# A helical minibinder on the strands of a DNA polymerase

The starting design is a 64-residue minibinder that lays two helices across the β-strands of a DNA-directed DNA polymerase from Pseudomonadota. All structures and outcomes here come from computation rather than measurement.

Target sequence: MVTESEPVSISRETTFERDLHPVHDKAELGAIFTRLCEQVAGDLQRKGYVGKTIGIKLRYDTFKSVTRDQTLDAFTADARTIRQTAGLCLKRVDLTRRLRLLGVRVGSLAKASDNPEIELKLAHPSARRSSSATQSIAETPQLF

Starting binder: MTPPEESALERRLFDEAYRALSRLAQRIAPSLSDDQQNAIRNGMWDAAVAFQEAVEARERENAQ

Modelled complex:
């Protein structure tokens, strides 16, 4: 019986104790969103993976689920990059309705040991392509 | 029941089952490996996507 396999993706999610509004509960949702991104990044790093497809999942107070993905040009396990990319995904969904669940997922995984450019990039953040990506992360807690 | 009302009921029932499964997964998490916990989370994510797509596909078909 096979009990182990390489993961296809690494994800974290939470269902809120009460439905949260993206405008009225902005600070609480921002803290949850940041924590989810940090948890996923930590899981990636601990397990020795990097990924290039960042996704979100929402469930609304109507119980409808929505997902959005964004694929990067390069693999990452960096929490700031994950949060920035997931934040771009959030800009492409309805944020006028209360939310019940928020999730973050990284897919298109590769082992970090097999991707020297990603390891170099993580060690030397200034080697990233654009400073505009950093600006979006640095300005949070704007959730969406 | 109209088709939109049927889909709304189904989404609510799915959400109830999903939350129950999430609570169970949290309860048993201390006895699970990291890989097992990740597999459960991925399975729950994929189930939510598949359920939503199935309901939406039926809604598109009924609208024709």
């Amino acid at each position: 019986m096979v009990t182990e396999s390489e993961p296809v993706s690494i994800s974290r999610e939470t269902t809120f104790e009460r439905d949260l509004h993206p405008v009225h509960d902005k600070a609480e949702l921002g803290a949850i969103f940041t924590r989810l991104c940090e948890q996923v990044a930590g899981d990636l790093q601990r397990k020795g993976y990097v990924g290039k497809t960042i996704g979100i999942k929402l469930r609304y107070d109507t119980f409808k689920s929505v997902t959005r993905d964004q694929t990067l040009d390069a693999f990452t396990a960096d929490a700031r990059t994950i949060r920035q990319t997931a934040g771009l995904c959030l800009k492409r969904v309805d944020l006028t309705r209360r939310l019940r669940l928020l999730g973050v997922r990284v897919g298109s995984l590769a082992k970090a040991s097999d991707n020297p450019e990603i390891e170099l990039k993580l060690a030397h953040p200034s080697a990233r392509r654009s400073s505009s990506a950093t600006q979006s992360i640095a300005e949070t807690p704007q959730l969406f | 029941m109209t088709p939109p009302e049927e889909s709304a009921l189904e989404r609510r029932l799915f959400d109830e089952a999903y939350r129950a499964l999430s609570r169970l997964a949290q309860r048993i998490a201390p006895s699970l490996s990291d890989d097992q916990q990740n597999a459960i989370r991925n399975g729950m994510w994929d189930a939510a996507v598949a359920f939503q797509e199935a309901v939406e596909a039926r809604e598109r078909e009924n609208a024709q």

On the binder's first helix, Asp15 pairs with target Arg59 and Arg100, while Tyr18 hydrogen-bonds to target Glu13 and Lys57. On the second, Trp45 lies across the strands around target Ile56 and Val104. Binder Asp34, Asp35 and Asp46 form salt bridges with target Arg46, Lys47 and Arg105, respectively. Each step alters the best design so far, called the incumbent.

## Along the target's N-terminal strand

The first step, N42S, shortens a binder asparagine that hydrogen-bonds to target Ser9 and Ser11. On this prediction, N42S would make binding stronger, and the variant becomes the incumbent. The new serine only grazes those residues, so the contacts do not explain the gain. A smaller side chain may simply fit more easily.

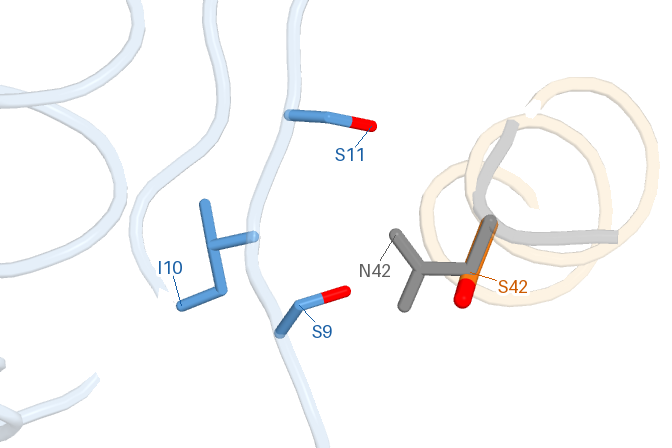
N42S beside target Ser9, Ile10 and Ser11, with the old side chain gray, the new one orange and target residues blue. Only one of the repeated predictions is pictured each time, with dashes for its possible hydrogen bonds; only those that persist from model to model count as bonds in the text.

S22F replaces a binder serine that has no lasting contact with the target. The substitution appears inconsequential for predicted binding and is set aside. The ring rests against target Glu13 and Thr14, a reminder that added contact need not improve a design.

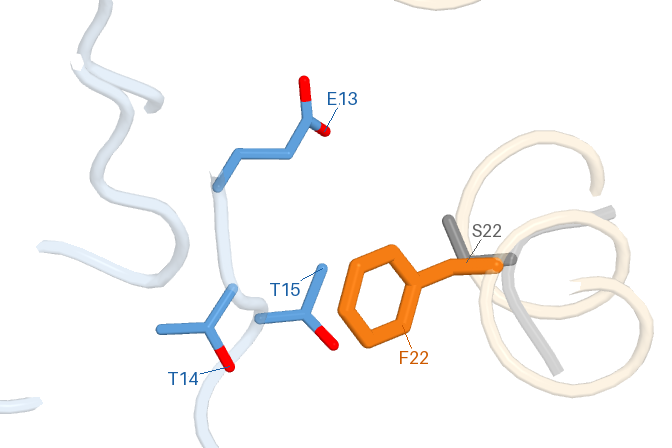
S22F with target Glu13, Thr14 and Thr15.

## The two flanks of the sheet

Q52N trims a binder glutamine that lies against target Ser65 and hydrogen-bonds to its backbone. Compared with the incumbent, it produces looser modelled binding and is dropped. Asparagine retains both interactions, although with one methylene fewer it may make them with poorer geometry.

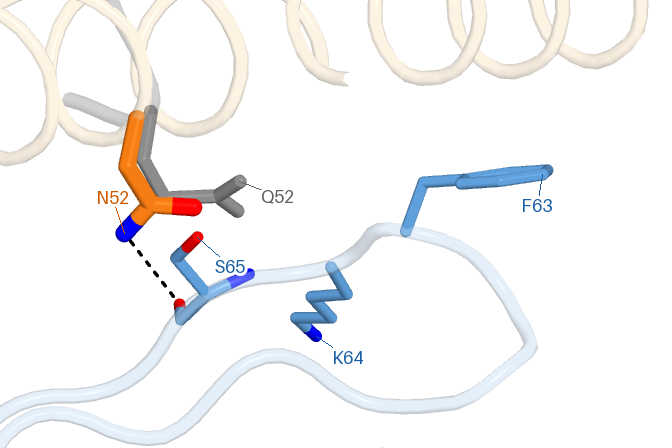
Q52N with target Phe63, Lys64 and Ser65.

N38S alters a binder asparagine that bonds to the backbone of target Ser9 and touches target Ile10. With it present, the binder's hold is expected to loosen greatly, so Asn38 stays. The variant cannot be placed reliably on the target. Serine may be too short to support this end of the interface.

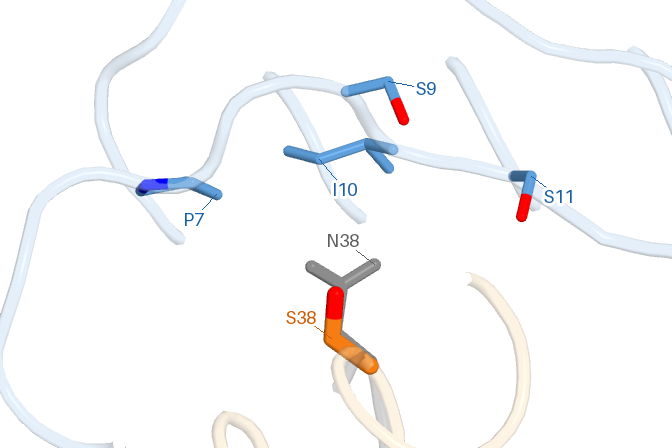
N38S laid onto the incumbent's pose, near target Pro7, Ser9, Ile10 and Ser11.

## The Phe63 loop and the central strands

R11Y replaces a binder arginine that leans on target Phe63 and Lys64, close to the lysine's positive charge. By this calculation, R11Y would strengthen binding, and it is carried forward. Tyrosine touches the same pair, and binder Gln52 now also reaches target Lys64. The likely benefit is relief of charge repulsion without loss of packing.

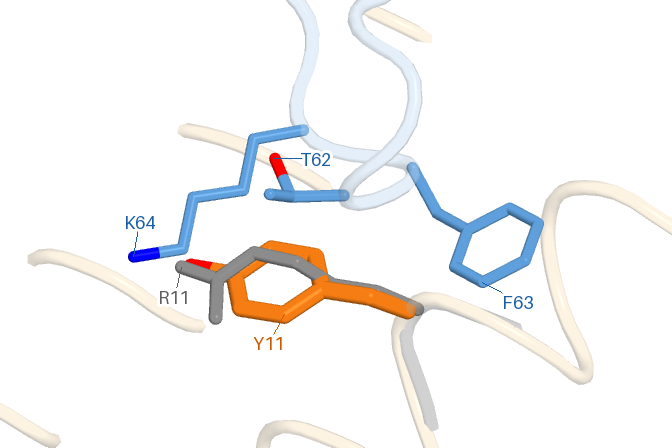
R11Y with target Thr62, Phe63 and Lys64.

D15Q neutralizes the binder aspartate that bridges target Arg59 and Arg100 and contacts target Phe63. It appears severely detrimental to predicted binding and is discarded. No dependable pose emerges. An amide can form hydrogen bonds, but probably cannot replace a negative charge between two arginines.

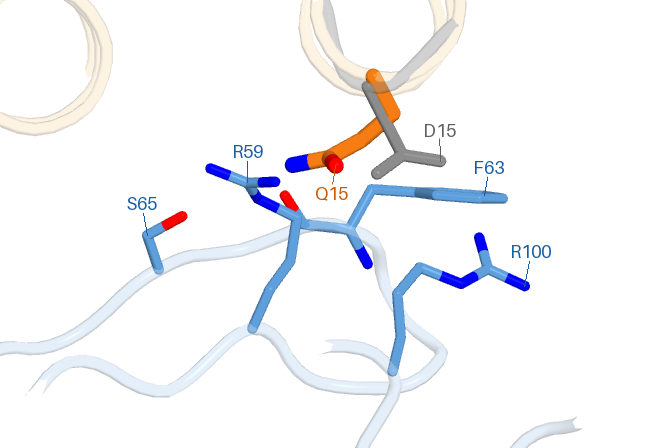
D15Q laid onto the incumbent's pose, near target Arg59, Phe63, Ser65 and Arg100.

In R41K+W45N+Q52W, the binder exchanges an arginine touching target Arg12, the tryptophan spanning the strands, and the glutamine against target Lys64 and Ser65. Relative to the incumbent, the combination produces far looser computed binding and is not kept. Its placement is uncertain. Losing the broad indole surface is a plausible cause, but this step cannot separate the three substitutions.

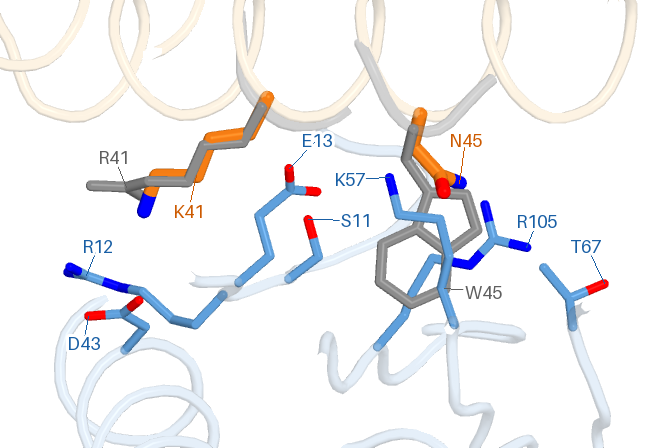
R41K+W45N laid onto the incumbent's pose, with target residues including Ser11, Arg12, Lys57 and Arg105.

## Around the rim

R19L replaces a binder arginine that touches target Thr15 and sits near the like charge of target Arg100. With leucine present, the binder's predicted hold stays about the same, and the incumbent stands. The threonine contact survives, and binder Asn38, Arg41 and Ser42 gain hydrogen bonds to the target. Neither these nor the removal of charge seems to bring a net benefit.

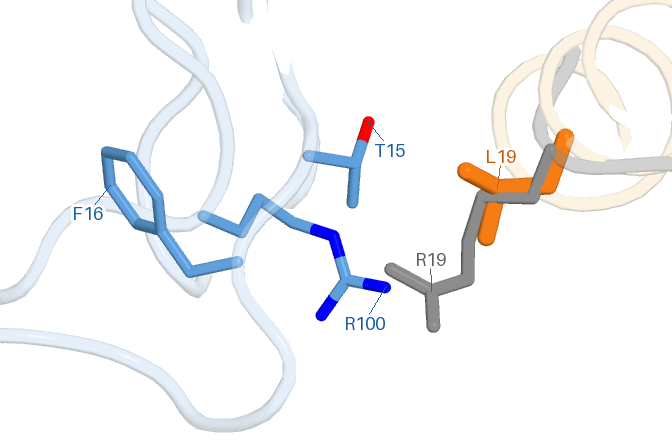
R19L with target Thr15, Phe16 and Arg100.

D35M changes the binder aspartate paired with target Lys47. On this prediction, binding would be little different, and the substitution is not adopted. Methionine merely brushes target Pro7 and Lys47. The salt bridge seems dispensable, perhaps because water competes for these charges.

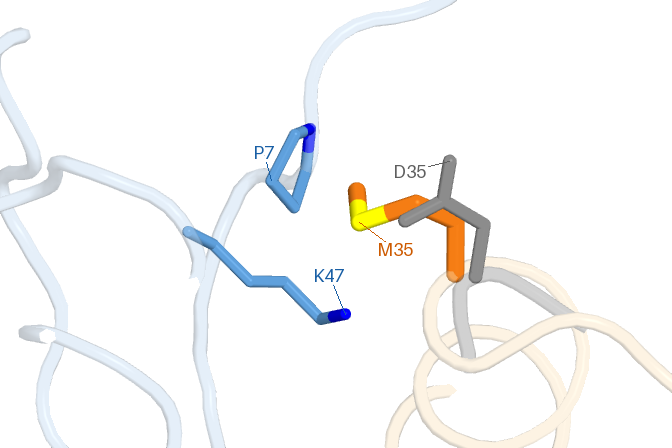
D35M with target Pro7 and Lys47.

## Around target Arg59 and Phe63

Q52Y puts a ring in place of the binder glutamine that contacts target Lys64 and bonds to the backbone of target Ser65. It appears strongly detrimental to modelled binding and is rejected. Tyrosine still touches both residues, but its hydrogen bond goes to the backbone of target Phe63, and binder Tyr18 loses contact with target Leu101. Since the shorter asparagine also fares worse, the site probably suits glutamine's particular reach and flexibility.

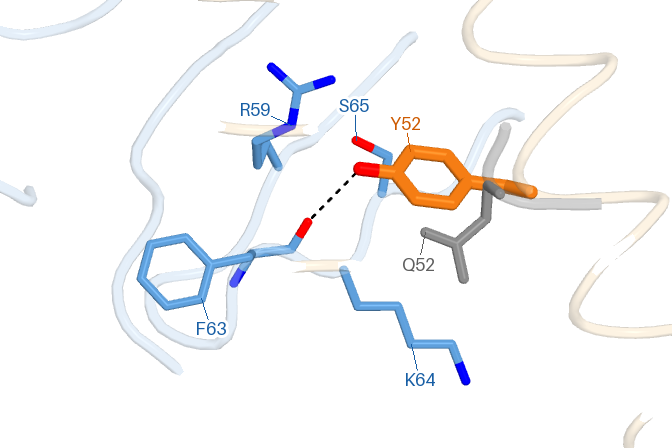
Q52Y with target Arg59, Phe63, Lys64 and Ser65.

R12E+R41G+A48L changes binder Arg12, which rests on target Phe63; binder Arg41, which rests on the target's own Arg12; and binder Ala48, which skims target Lys57 and Arg59. Against the incumbent, it produces much looser predicted binding and is dropped. There is no trustworthy pose to interpret. Glycine could destabilize the helix, or leucine could crowd the interface, but no single cause is established.

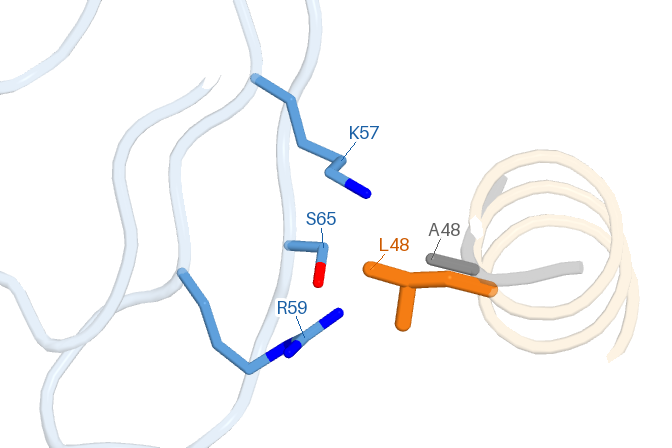
A48L laid onto the incumbent's pose, near target Lys57, Arg59 and Ser65.

R12K alone exchanges the binder arginine on target Phe63 for another long, basic residue. With lysine there, the binder's grip is expected to hold, and the incumbent is unchanged. Lysine meets the same ring, suggesting that either side chain's hydrocarbon stem can serve.

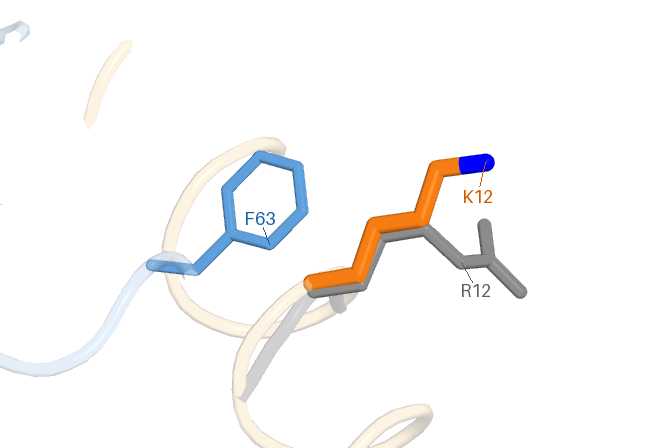
R12K with target Phe63.

F14S removes a binder ring that makes only glancing contact with target Arg59. As modelled, F14S would make binding far weaker, so Phe14 stays. Serine's contact is similarly faint, but binder Tyr18 no longer lies against that arginine. The phenylalanine may act indirectly, bracing its neighbours or the binder's fold.

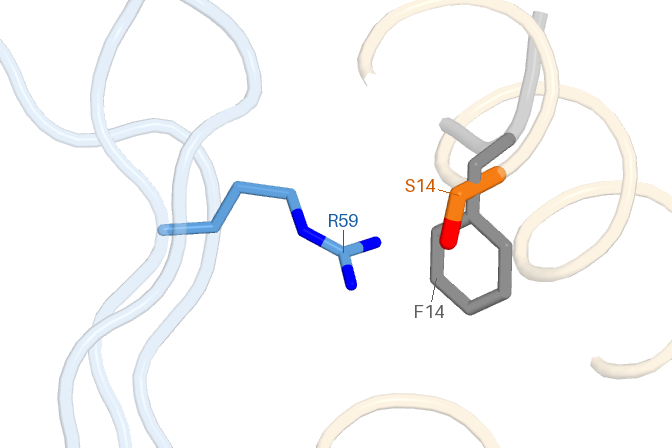
F14S with target Arg59.

E6I+S22F+A48D changes binder Glu6 and Ser22, neither in steady contact, and binder Ala48, which lightly touches target Lys57 and Arg59. The combination appears beneficial to predicted binding and becomes the incumbent.

Binder Asp48 now forms salt bridges with both basic residues, Phe22 lies on target Glu13 and Thr14, and binder Ile6 has no steady partner. Elsewhere, binder Arg19 gains hydrogen bonds to the backbones of target Phe16 and Arg100, and binder Arg41 pairs with target Asp43, while binder Tyr18 and Asn38 lose some packing. Because S22F alone makes little difference, the new charge pairing is an attractive explanation, although no variant isolates A48D.

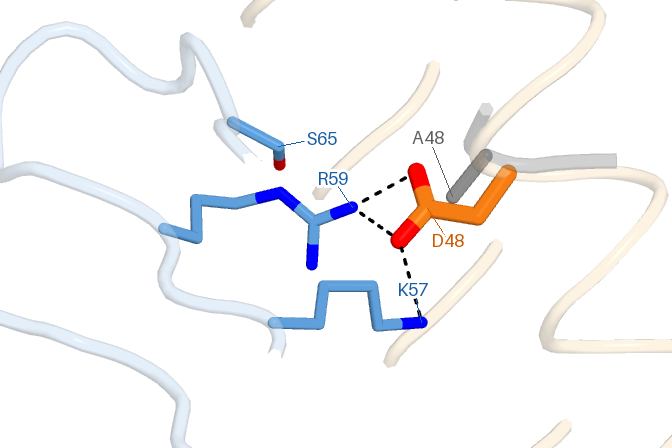
A48D with target Lys57, Arg59 and Ser65.

## Near target Ser9 and Lys47

A20R+A39R+S42A replaces two binder alanines without stable contacts and the serine that grazes target Ser9 and Ser11. Compared with the incumbent, it produces roughly equivalent computed binding and is set aside. Neither arginine finds a target partner, and alanine touches as lightly as serine. This fits the idea that small size matters more than a hydroxyl at binder position 42.

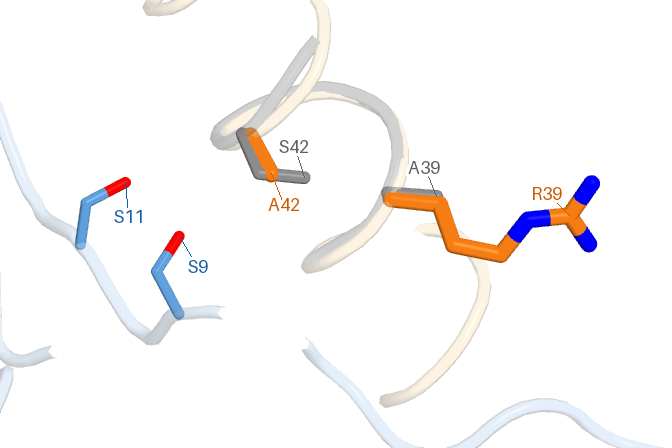
A39R+S42A with target Ser9 and Ser11.

N38H replaces the binder asparagine bonded to the backbone of target Ser9. With histidine present, the predicted hold is much the same, and Asn38 is retained. The ring lacks that bond and skims target Pro7, Ser9, Ile10 and Lys47. Binder Phe22 and Met44 gain contact with target Phe144, and binder Trp45 with target Glu13. Set beside N38S, this suggests that sufficient bulk may matter more than the bond itself, though the two steps start from different incumbents.

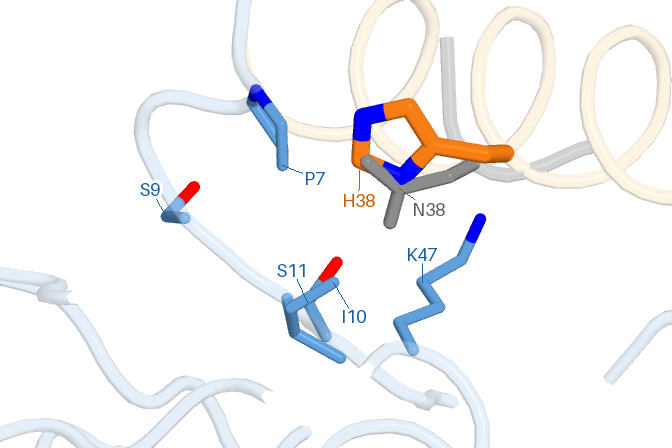
N38H with target Pro7, Ser9, Ile10, Ser11 and Lys47.

D35W substitutes a large aromatic residue for the binder aspartate paired with target Lys47. On this prediction, binding would be essentially no different, and the incumbent remains. Tryptophan reaches target Thr3 and Glu4, while binder Tyr18 loses target Leu101 and binder Arg19 loses its bonds to the target backbone. Gains and losses may cancel, and the methionine result likewise points to a tolerant position.

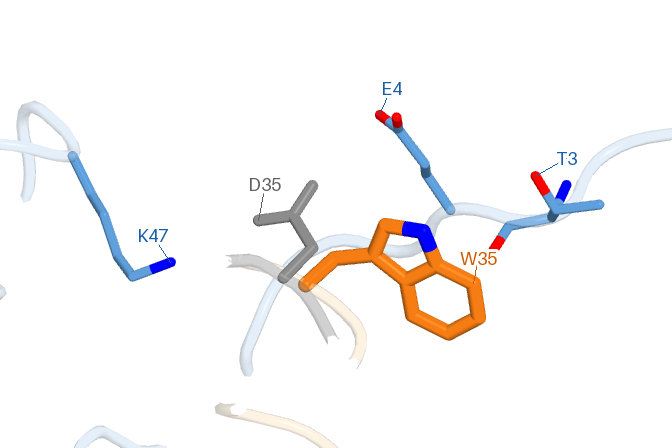
D35W with target Thr3, Glu4 and Lys47.

## The interface as a whole

The best design carries E6I+R11Y+S22F+N42S+A48D. Its predicted binding is far better than that of the starting design, and its interface is modelled with confidence.

Final binder: MTPPEISALEYRLFDEAYRALFRLAQRIAPSLSDDQQNAIRSGMWDADVAFQEAVEARERENAQ

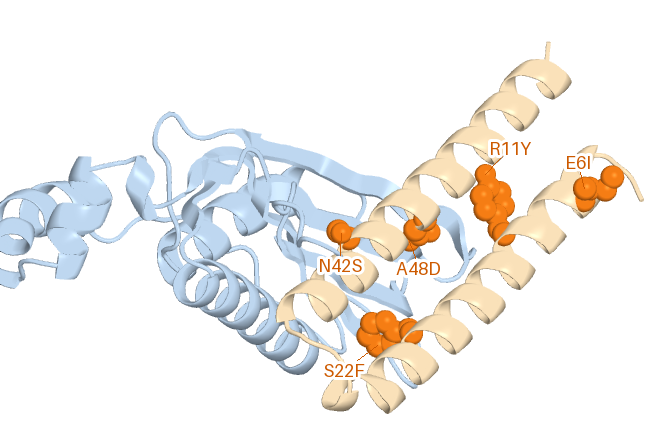
The whole final complex, with the target pale blue, the binder pale orange and side chains that differ from the start as orange spheres.

The predictions favor a binder that meets this target's basic surface with carboxylates. The clearest case is binder Asp15, between target Arg59 and Arg100, probably joined by binder Asp48 against target Lys57 and Arg59. Beside target Phe63 and Lys64, they prefer neutral tyrosine to arginine at binder position 11.

Elsewhere on the binder, they favor glutamine at 52, a small residue at 42, asparagine or histidine at 38, and phenylalanine at 14 despite its slight direct contact. Tyr18 and Trp45 cover the strands and, like Arg41, seem worth preserving, although none is varied alone. Positions 12, 19, 22 and 35 tolerate the single substitutions tried. The changes to avoid, on these predictions, are neutralizing Asp15, shrinking Phe14 or Asn38 to serine, and making Gln52 either shorter or aromatic.